# Minibinder variants against NADH-quinone oxidoreductase subunit C

A tryptophan projects from a helix of the target, bacterial NADH-quinone oxidoreductase subunit C, presenting a broad aromatic face and a ring NH that can donate a hydrogen bond. This series varied a 63-residue minibinder set against that site.

Target sequence: MSDTVLIDKVKTRFGAKVLESHDFRGDQTLTVEKSIIVELLEWLRDDPETDMCYLMDLTCVDYLDRKKERFEVVYHLFSLKFNHRIRIKCPVDEDDCEIDSVCPLFKSANWYEREVWDMYGVKFRNHPKLKRILLYEDFKGHPLRKDYPVNKRQPLIGPMN

Starting binder sequence: MTKEEFIDEMRKVIERIDDWDDPFKLMLIHLTGILEPIDDPKDVERFQKEFKEMLEELKKRFN

The predicted pose of the binder on its target:
């Protein structure tokens, strides 16, 4: 399936909830309202023409002072059948700093979402165990936020050892 | 299987993947980095259970 056809199918299905899109030489990116993330990823996974069965990565970008919505949760999906990938971006407002978990769809999301919560403080609704995973439980703040104080240090690693 | 043994298995697959931009290589690198510092045995057990089948498939794919 050509990348233009996929973007058009998504826009037809989700309408105004698709905020931006671009395709550069097969590297397709869609920015969507966070409200549709579960339905969109489920459809991308299950539709036989897309078959996006792998969540390769789930990350967060902090756009402090550069965008209206401070955070952007970024999903990288891959179709082994078609050897295609797609990037999905969801703006997340700091004042409503949450998004639905996609753990029901992808097992790897459990761990990526805990990492994003730990580092950035974006909450994932209905996550089965949304607790710090890289930093110890009593750690204060979210160290990958751009306004995290660089001069005030806490131990970054818990007592795993 | 111990946490260390599971990590070693993931690292072996990572090393077999020659293309450093390969999406499975990048995914395994990220997942290994998440697992390594986890000290809660329930989290380790769940992680291993959830990824054992995928890891076996990738071993076959990148044999």
């Amino acid at each position: 399936m050509s990348d233009t056809v996929l973007i058009d199918k998504v826009k037809t299905r989700f309408g105004a909830k698709v905020l931006e899109s671009h395709d550069f030489r097969g590297d397709q990116t869609l920015t969507v309202e966070k409200s549709i993330i579960v339905e969109l990823l489920e459809w991308l996974r299950d539709d036989p023409e897309t078959d996006m069965c792998y969540l390769m990565d789930l990350t967060c970008v902090d756009y402090l002072d550069r965008k209206k919505e401070r955070f952007e949760v970024v999903y990288h999906l891959f179709s082994l059948k078609f050897n295609h990938r797609i990037r999905i971006k969801c703006p997340v407002d700091e004042d409503d700093c949450e998004i639905d978990s996609v753990c029901p769809l992808f097992k790897s999301a459990n761990w990526y979402e805990r990492e994003v919560w730990d580092m950035y403080g974006v909450k994932f609704r209905n996550h089965p165990k949304l607790k710090r995973i890289l930093l110890y439980e009593d750690f204060k703040g979210h160290p990958l936020r751009k306004d995290y104080p660089v001069n005030k240090r806490q131990p970054l690693i818990g007592p795993m050892n | 299987m111990t946490k260390e043994e599971f990590i070693d298995e993931m690292r072996k697959v990572i090393e077999r993947i020659d293309d450093w931009d390969d999406p499975f290589k990048l995914m395994l690198i990220h997942l290994t980095g998440i697992l390594e510092p986890i000290d809660d045995p329930k989290d380790v057990e769940r992680f291993q259970k959830e990824f054992k089948e995928m890891l076996e498939e990738l071993k076959k794919r990148f044999n």

All structures and binding changes described here were computational predictions, not experimental observations.

In the starting model, binder helices 2 and 3 met around the target's Trp111, and the beginning of helix 2 covered a patch around target Met56 and Phe78. Each variant was made by mutating the reference, meaning the best binder so far, and was compared with it.

## The two ends of helix 2

On a quick pass, Glu36Met seemed to hurt predicted binding badly. Binder Glu36 had made no lasting contact with the target, yet the methionine variant could not be placed with confidence. The contacts did not explain this, and the starting design remained the reference.

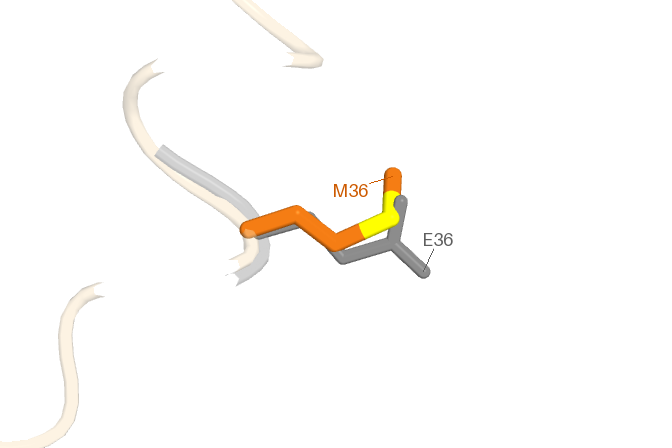
Glu36Met laid onto the earlier pose, with the old side chain gray and the new one orange; target residues, blue in close-ups, are too distant to appear here. Each close-up shows one of several predicted models, with close polar atoms joined by dashes; a bond that most other predictions lack is treated as absent in the text.

The variant with Phe24Ala and Arg61Leu was predicted to associate about as readily as the reference. Binder Phe24 had rested against target Tyr54, Met56, Phe78 and Leu80, whereas alanine reached only Phe78. On helix 3, Leu61 settled against target Leu80, which arginine had merely grazed. Binder Leu26 also picked up target Met56, and binder Met27 picked up Tyr54 and Phe78. This new packing may have compensated for the missing ring, but neither mutation was tested alone, and neither was kept.

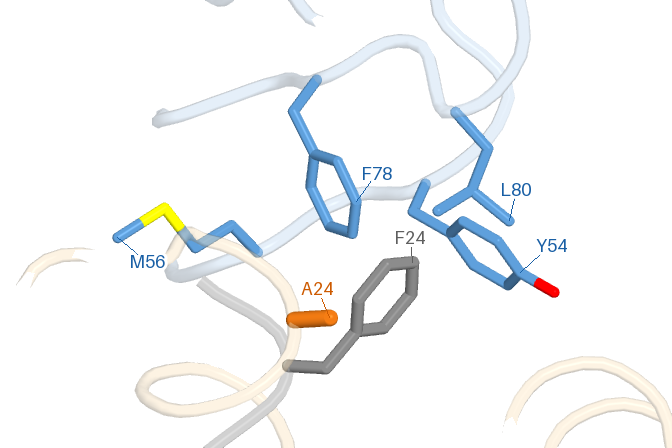
Phe24Ala with target Tyr54, Met56, Phe78 and Leu80.

## The beginning of helix 3

After Arg46Val, the modelled interface was plausibly more stable. Both arginine and valine lay against target Trp111, so the contacts offered no clear reason to prefer the short, uncharged side chain. This variant became the reference.

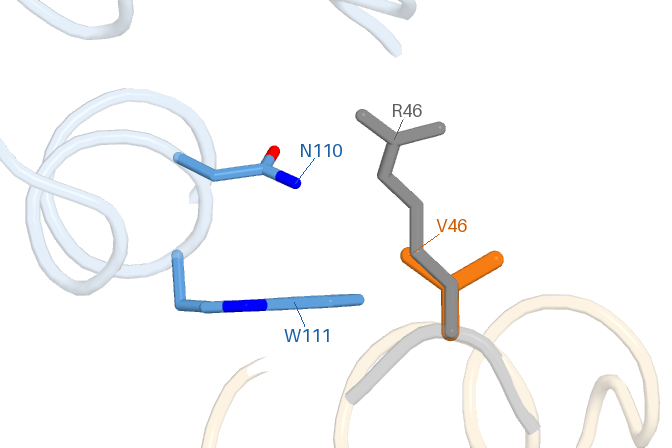
Arg46Val beside target Asn110 and Trp111.

For Lys42Glu, the computed strength of binding grew. Binder Lys42 had lacked a steady partner, while glutamate formed a salt bridge with target Lys129, already paired with binder Asp40 and Asp43. Reversing the charge probably made this part of the binder a better match for the basic surface opposite. Glu42 was carried forward with Val46.

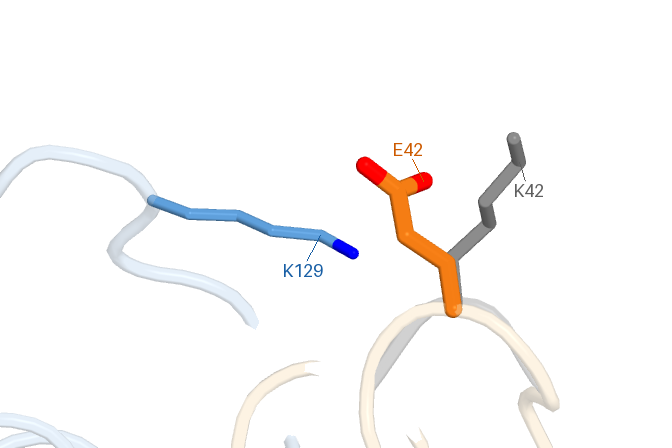
Lys42Glu with target Lys129.

## Either side of the target's tryptophan

Against the target, Ile34Pro performed far worse than the reference in the prediction. Binder Ile34, late in helix 2, had nestled among target Trp111, Tyr112 and Glu115; with proline, no reliable complex emerged. Proline lacks the backbone NH needed for helical hydrogen bonding, so it may have distorted the helix as well as removing a closely fitted side chain. It was dropped.

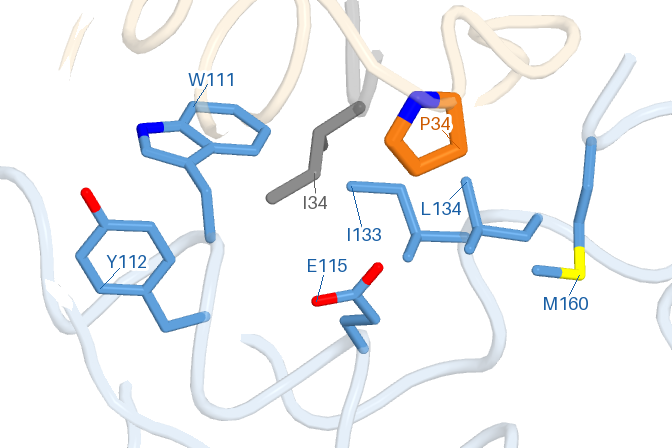
Ile34Pro laid onto the earlier pose, near target Trp111, Tyr112, Glu115 and Ile133.

With Val46Arg and Glu50Asp, the binder likely ranked above the reference in predicted binding. The restored Arg46 lay against target Trp111, as valine had. Asp50, a turn further along helix 3, preserved the glutamate's packing against target Lys107 and its hydrogen bond to Trp111. The shorter acid might hold that bond with less loss of flexibility, but the partners were unchanged and its effect was not isolated. The pair was kept, so the new reference differed from the start by Lys42Glu and Glu50Asp.

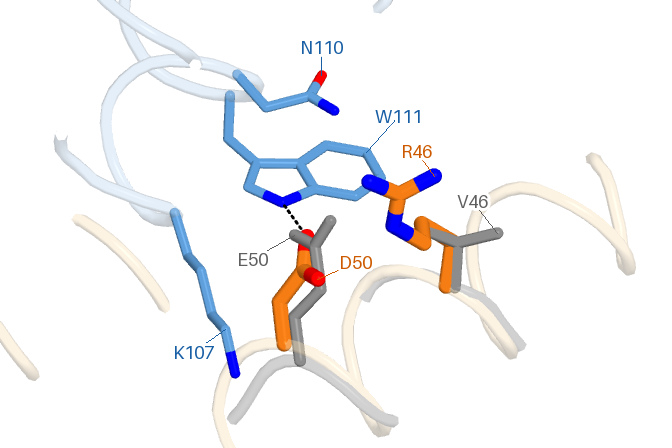
Glu50Asp and Val46Arg with target Lys107, Asn110 and Trp111.

A first look at Phe51Tyr suggested a large loss of predicted binding. Like phenylalanine at this helix 3 position, tyrosine contacted target Ser108 and Trp111, and it added a hydrogen bond to the Ser108 backbone. Elsewhere, binder Glu57 gained a hydrogen bond to target Tyr54, while binder Glu42 lost its salt bridge to target Lys129. Accommodating the hydroxyl may have shifted the helix at a cost the new bonds could not repay. Phe51 stayed.

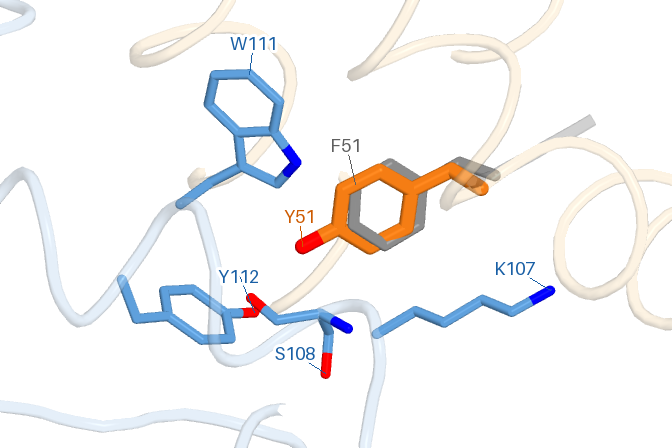
Phe51Tyr among target Lys107, Ser108, Trp111 and Tyr112.

## The loop after helix 2

The Pro37Ile variant was expected to associate about as readily as the reference. Binder Pro37 had only brushed target Leu134, and isoleucine packed against it more fully. Extra nonpolar contact at this edge apparently counted for little, and proline was retained.

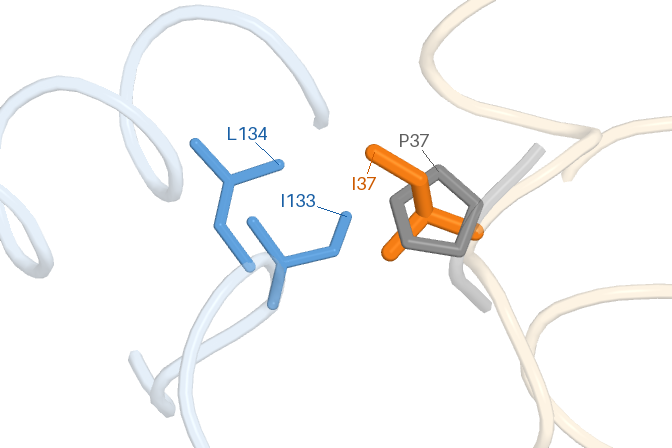
Pro37Ile beside target Ile133 and Leu134.

## The binding face of helix 3

Phe47Ile left a modelled interface that was plausibly much less stable. Isoleucine still touched target Trp111, but binder Ile34 lost its contact with that ring and binder Leu35 gained one. A hydrogen bond from binder Glu57 to target Tyr54 also appeared. The branched side chain probably could not reproduce the fit of a flat phenyl ring, and the reference was unchanged.

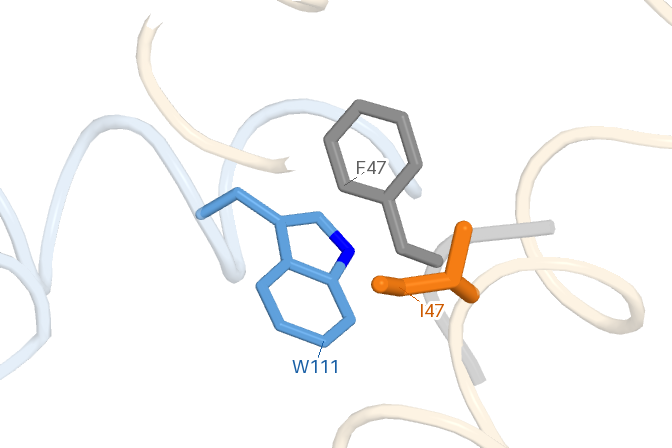
Phe47Ile against target Trp111.

For the variant combining Asp43Gln and Phe51Leu, predicted binding strength shrank sharply. Binder Asp43 had touched target Trp111 and formed salt bridges with Arg114 and Lys129; neutral glutamine offered only a hydrogen bond to Arg114. Binder Leu51 reached target Ser108 but no longer Trp111. Binder Asp40 also lost its bridge to target Lys129, although the bond from binder Glu57 to target Tyr54 appeared again. Weaker charge pairing, reduced aromatic packing or both could have been responsible. Neither mutation was kept.

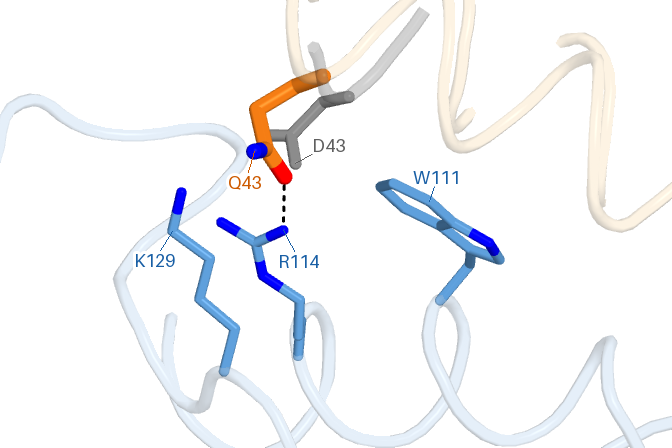
Asp43Gln with target Trp111, Arg114 and Lys129.

The variant carrying Arg46His and Glu57Asp performed on par with the reference in computed binding. Histidine took over the arginine's packing against target Trp111. Binder Glu57 had only skimmed target Tyr54 in the reference, and the shorter aspartate made no persistent contact. Little seemed to have been gained or lost, and the reference stood.

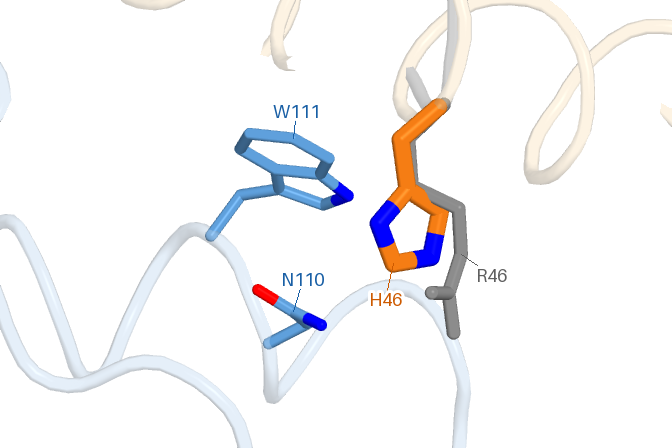
Arg46His near target Asn110 and Trp111.

With Phe51Asp, the design likely ranked far below the reference in predicted affinity. The phenyl ring had covered target Ser108 and Trp111, and without it the binder's placement became uncertain. A small carboxylate would lose that packing and be costly to shield from water. Together with the tyrosine result, this suggested a preference for a nonpolar ring, which was retained.

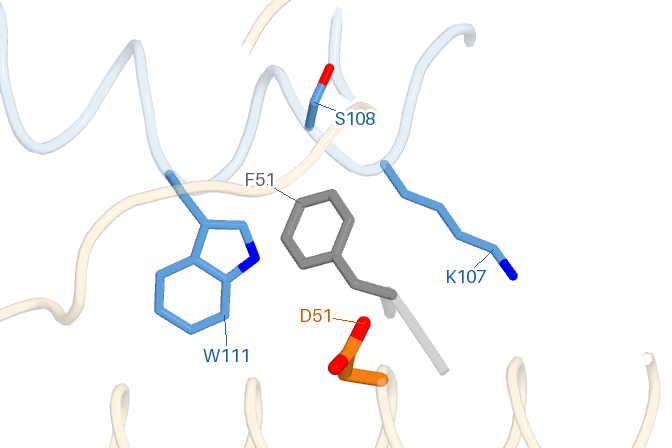
Phe51Asp laid onto the earlier pose, with target Lys107, Ser108 and Trp111.

In brief, Phe47Arg seemed very damaging to modelled binding. It removed the ring lying against target Trp111, and no dependable bound arrangement was found. Positive charge near target Arg114 may have added a penalty, although uncharged isoleucine had also fared poorly, pointing to the loss of the ring itself. Phe47 remained.

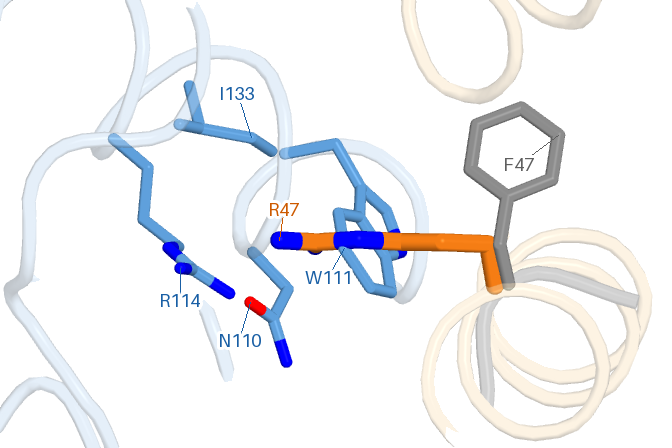
Phe47Arg laid onto the earlier pose, with target Asn110, Trp111, Arg114 and Ile133.

The Asp50Ala variant was predicted to associate much less readily than the reference. Alanine made only glancing contact with target Lys107 and Trp111 and could not accept the tryptophan's hydrogen bond. Binder Arg46 also came close to the like charge of target Lys129. Both acids at position 50 had supplied that bond, so its loss was a likely cause. Asp50 was kept.

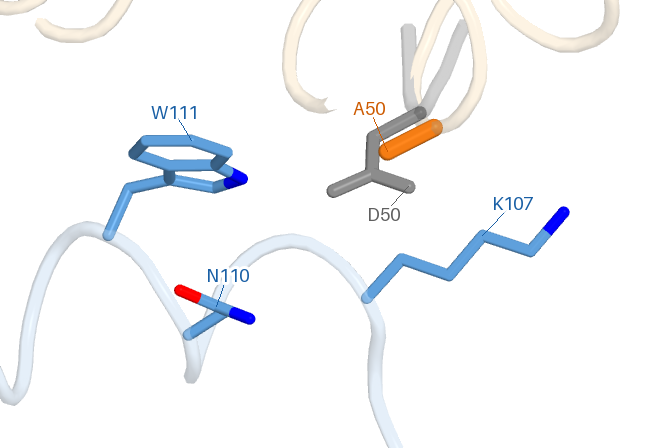
Asp50Ala beside target Lys107, Asn110 and Trp111.

## Helix 2 and the adjoining loop

After Leu31Phe and Ile34Asn, the computed interface was plausibly far less stable. Binder Leu31 and Ile34 had both leaned on target Tyr112, with Ile34 also meeting Trp111 and Glu115. The variant had no trustworthy placement. Crowding by the larger ring and burial of a polar amide were both possible causes, and the pair was set aside without separating them.

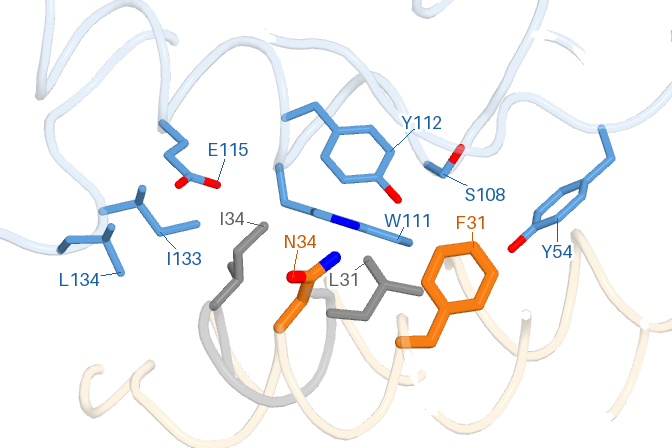
Ile34Asn and Leu31Phe near target Tyr54, Trp111, Tyr112 and Glu115.

For Ile34Trp with Glu42Tyr, the expected strength of binding fell steeply. No convincing complex was obtained. Tryptophan may have been too bulky for the space isoleucine filled beside target Trp111 and Tyr112, and tyrosine could not replace the glutamate's salt bridge to target Lys129. Their separate contributions were unknown, and both were discarded.

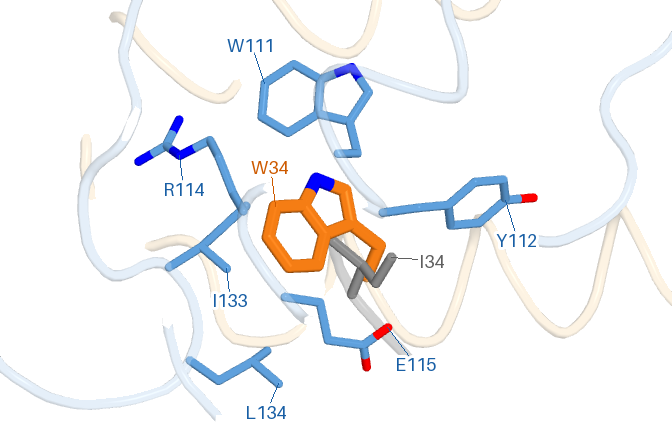
Ile34Trp laid onto the earlier pose, near target Trp111, Tyr112, Arg114 and Glu115.

Against the target, Ile38Met was predicted to perform about as well as the reference. Methionine maintained this loop position's contacts with target Trp111 and Ile133, and binder Ile34 gained a contact with Ile133. Either nonpolar side chain appeared adequate, so the reference did not change.

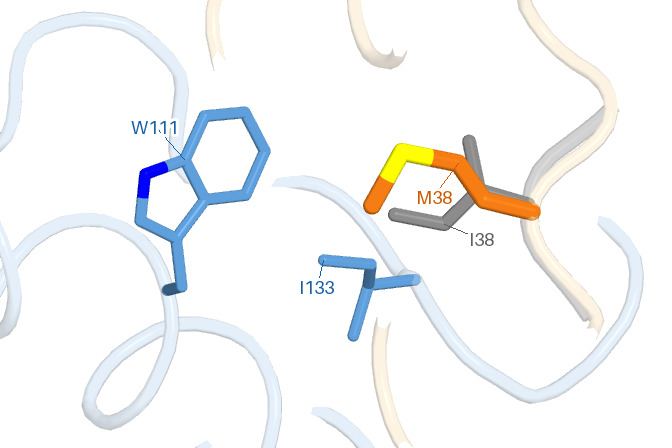
Ile38Met with target Trp111 and Ile133.

## The whole interface

The best design carried Lys42Glu and Glu50Asp, with position 46 back at its original arginine. It ranked far above the start in predicted binding, and its interface was modelled with confidence.

Final binder sequence: MTKEEFIDEMRKVIERIDDWDDPFKLMLIHLTGILEPIDDPEDVERFQKDFKEMLEELKKRFN

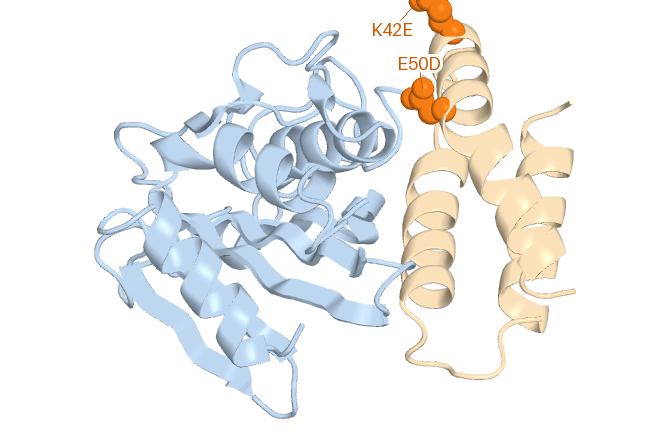
The final complex, with the target pale blue, the binder pale orange and the side chains changed by Lys42Glu and Glu50Asp as orange spheres.

The predictions favored a binder that enclosed target Trp111 closely: phenylalanines at binder positions 47 and 51, isoleucine at 34, a nonpolar side chain at 38, and a hydrogen-bond acceptor at 50, aspartate in the best design. Alongside these, they favored acids at binder positions 40, 42 and 43 facing target Lys129, with Asp43 also pairing with target Arg114.

Helix 2 supplied the rest of the modelled interface. Binder Pro23, Phe24 and Met27 covered the nonpolar patch around target Met56, binder Leu31 met target Tyr112, and binder His30 hydrogen-bonded to target Asp57 and Glu115, though none was tested alone. Binder positions 37, 38 and 46 allowed some variety.

The predictions argued against proline at 34, methionine at 36, alanine at 50, and replacing the phenylalanine at 47 or 51, even with tyrosine at the latter. Less directly, paired mutations cautioned against bulky or polar residues at 34 and against neutralizing the acidic cluster. An added hydrogen bond or nonpolar contact was not enough by itself; the favored designs preserved the fit around the tryptophan and matched the positive charge beside it.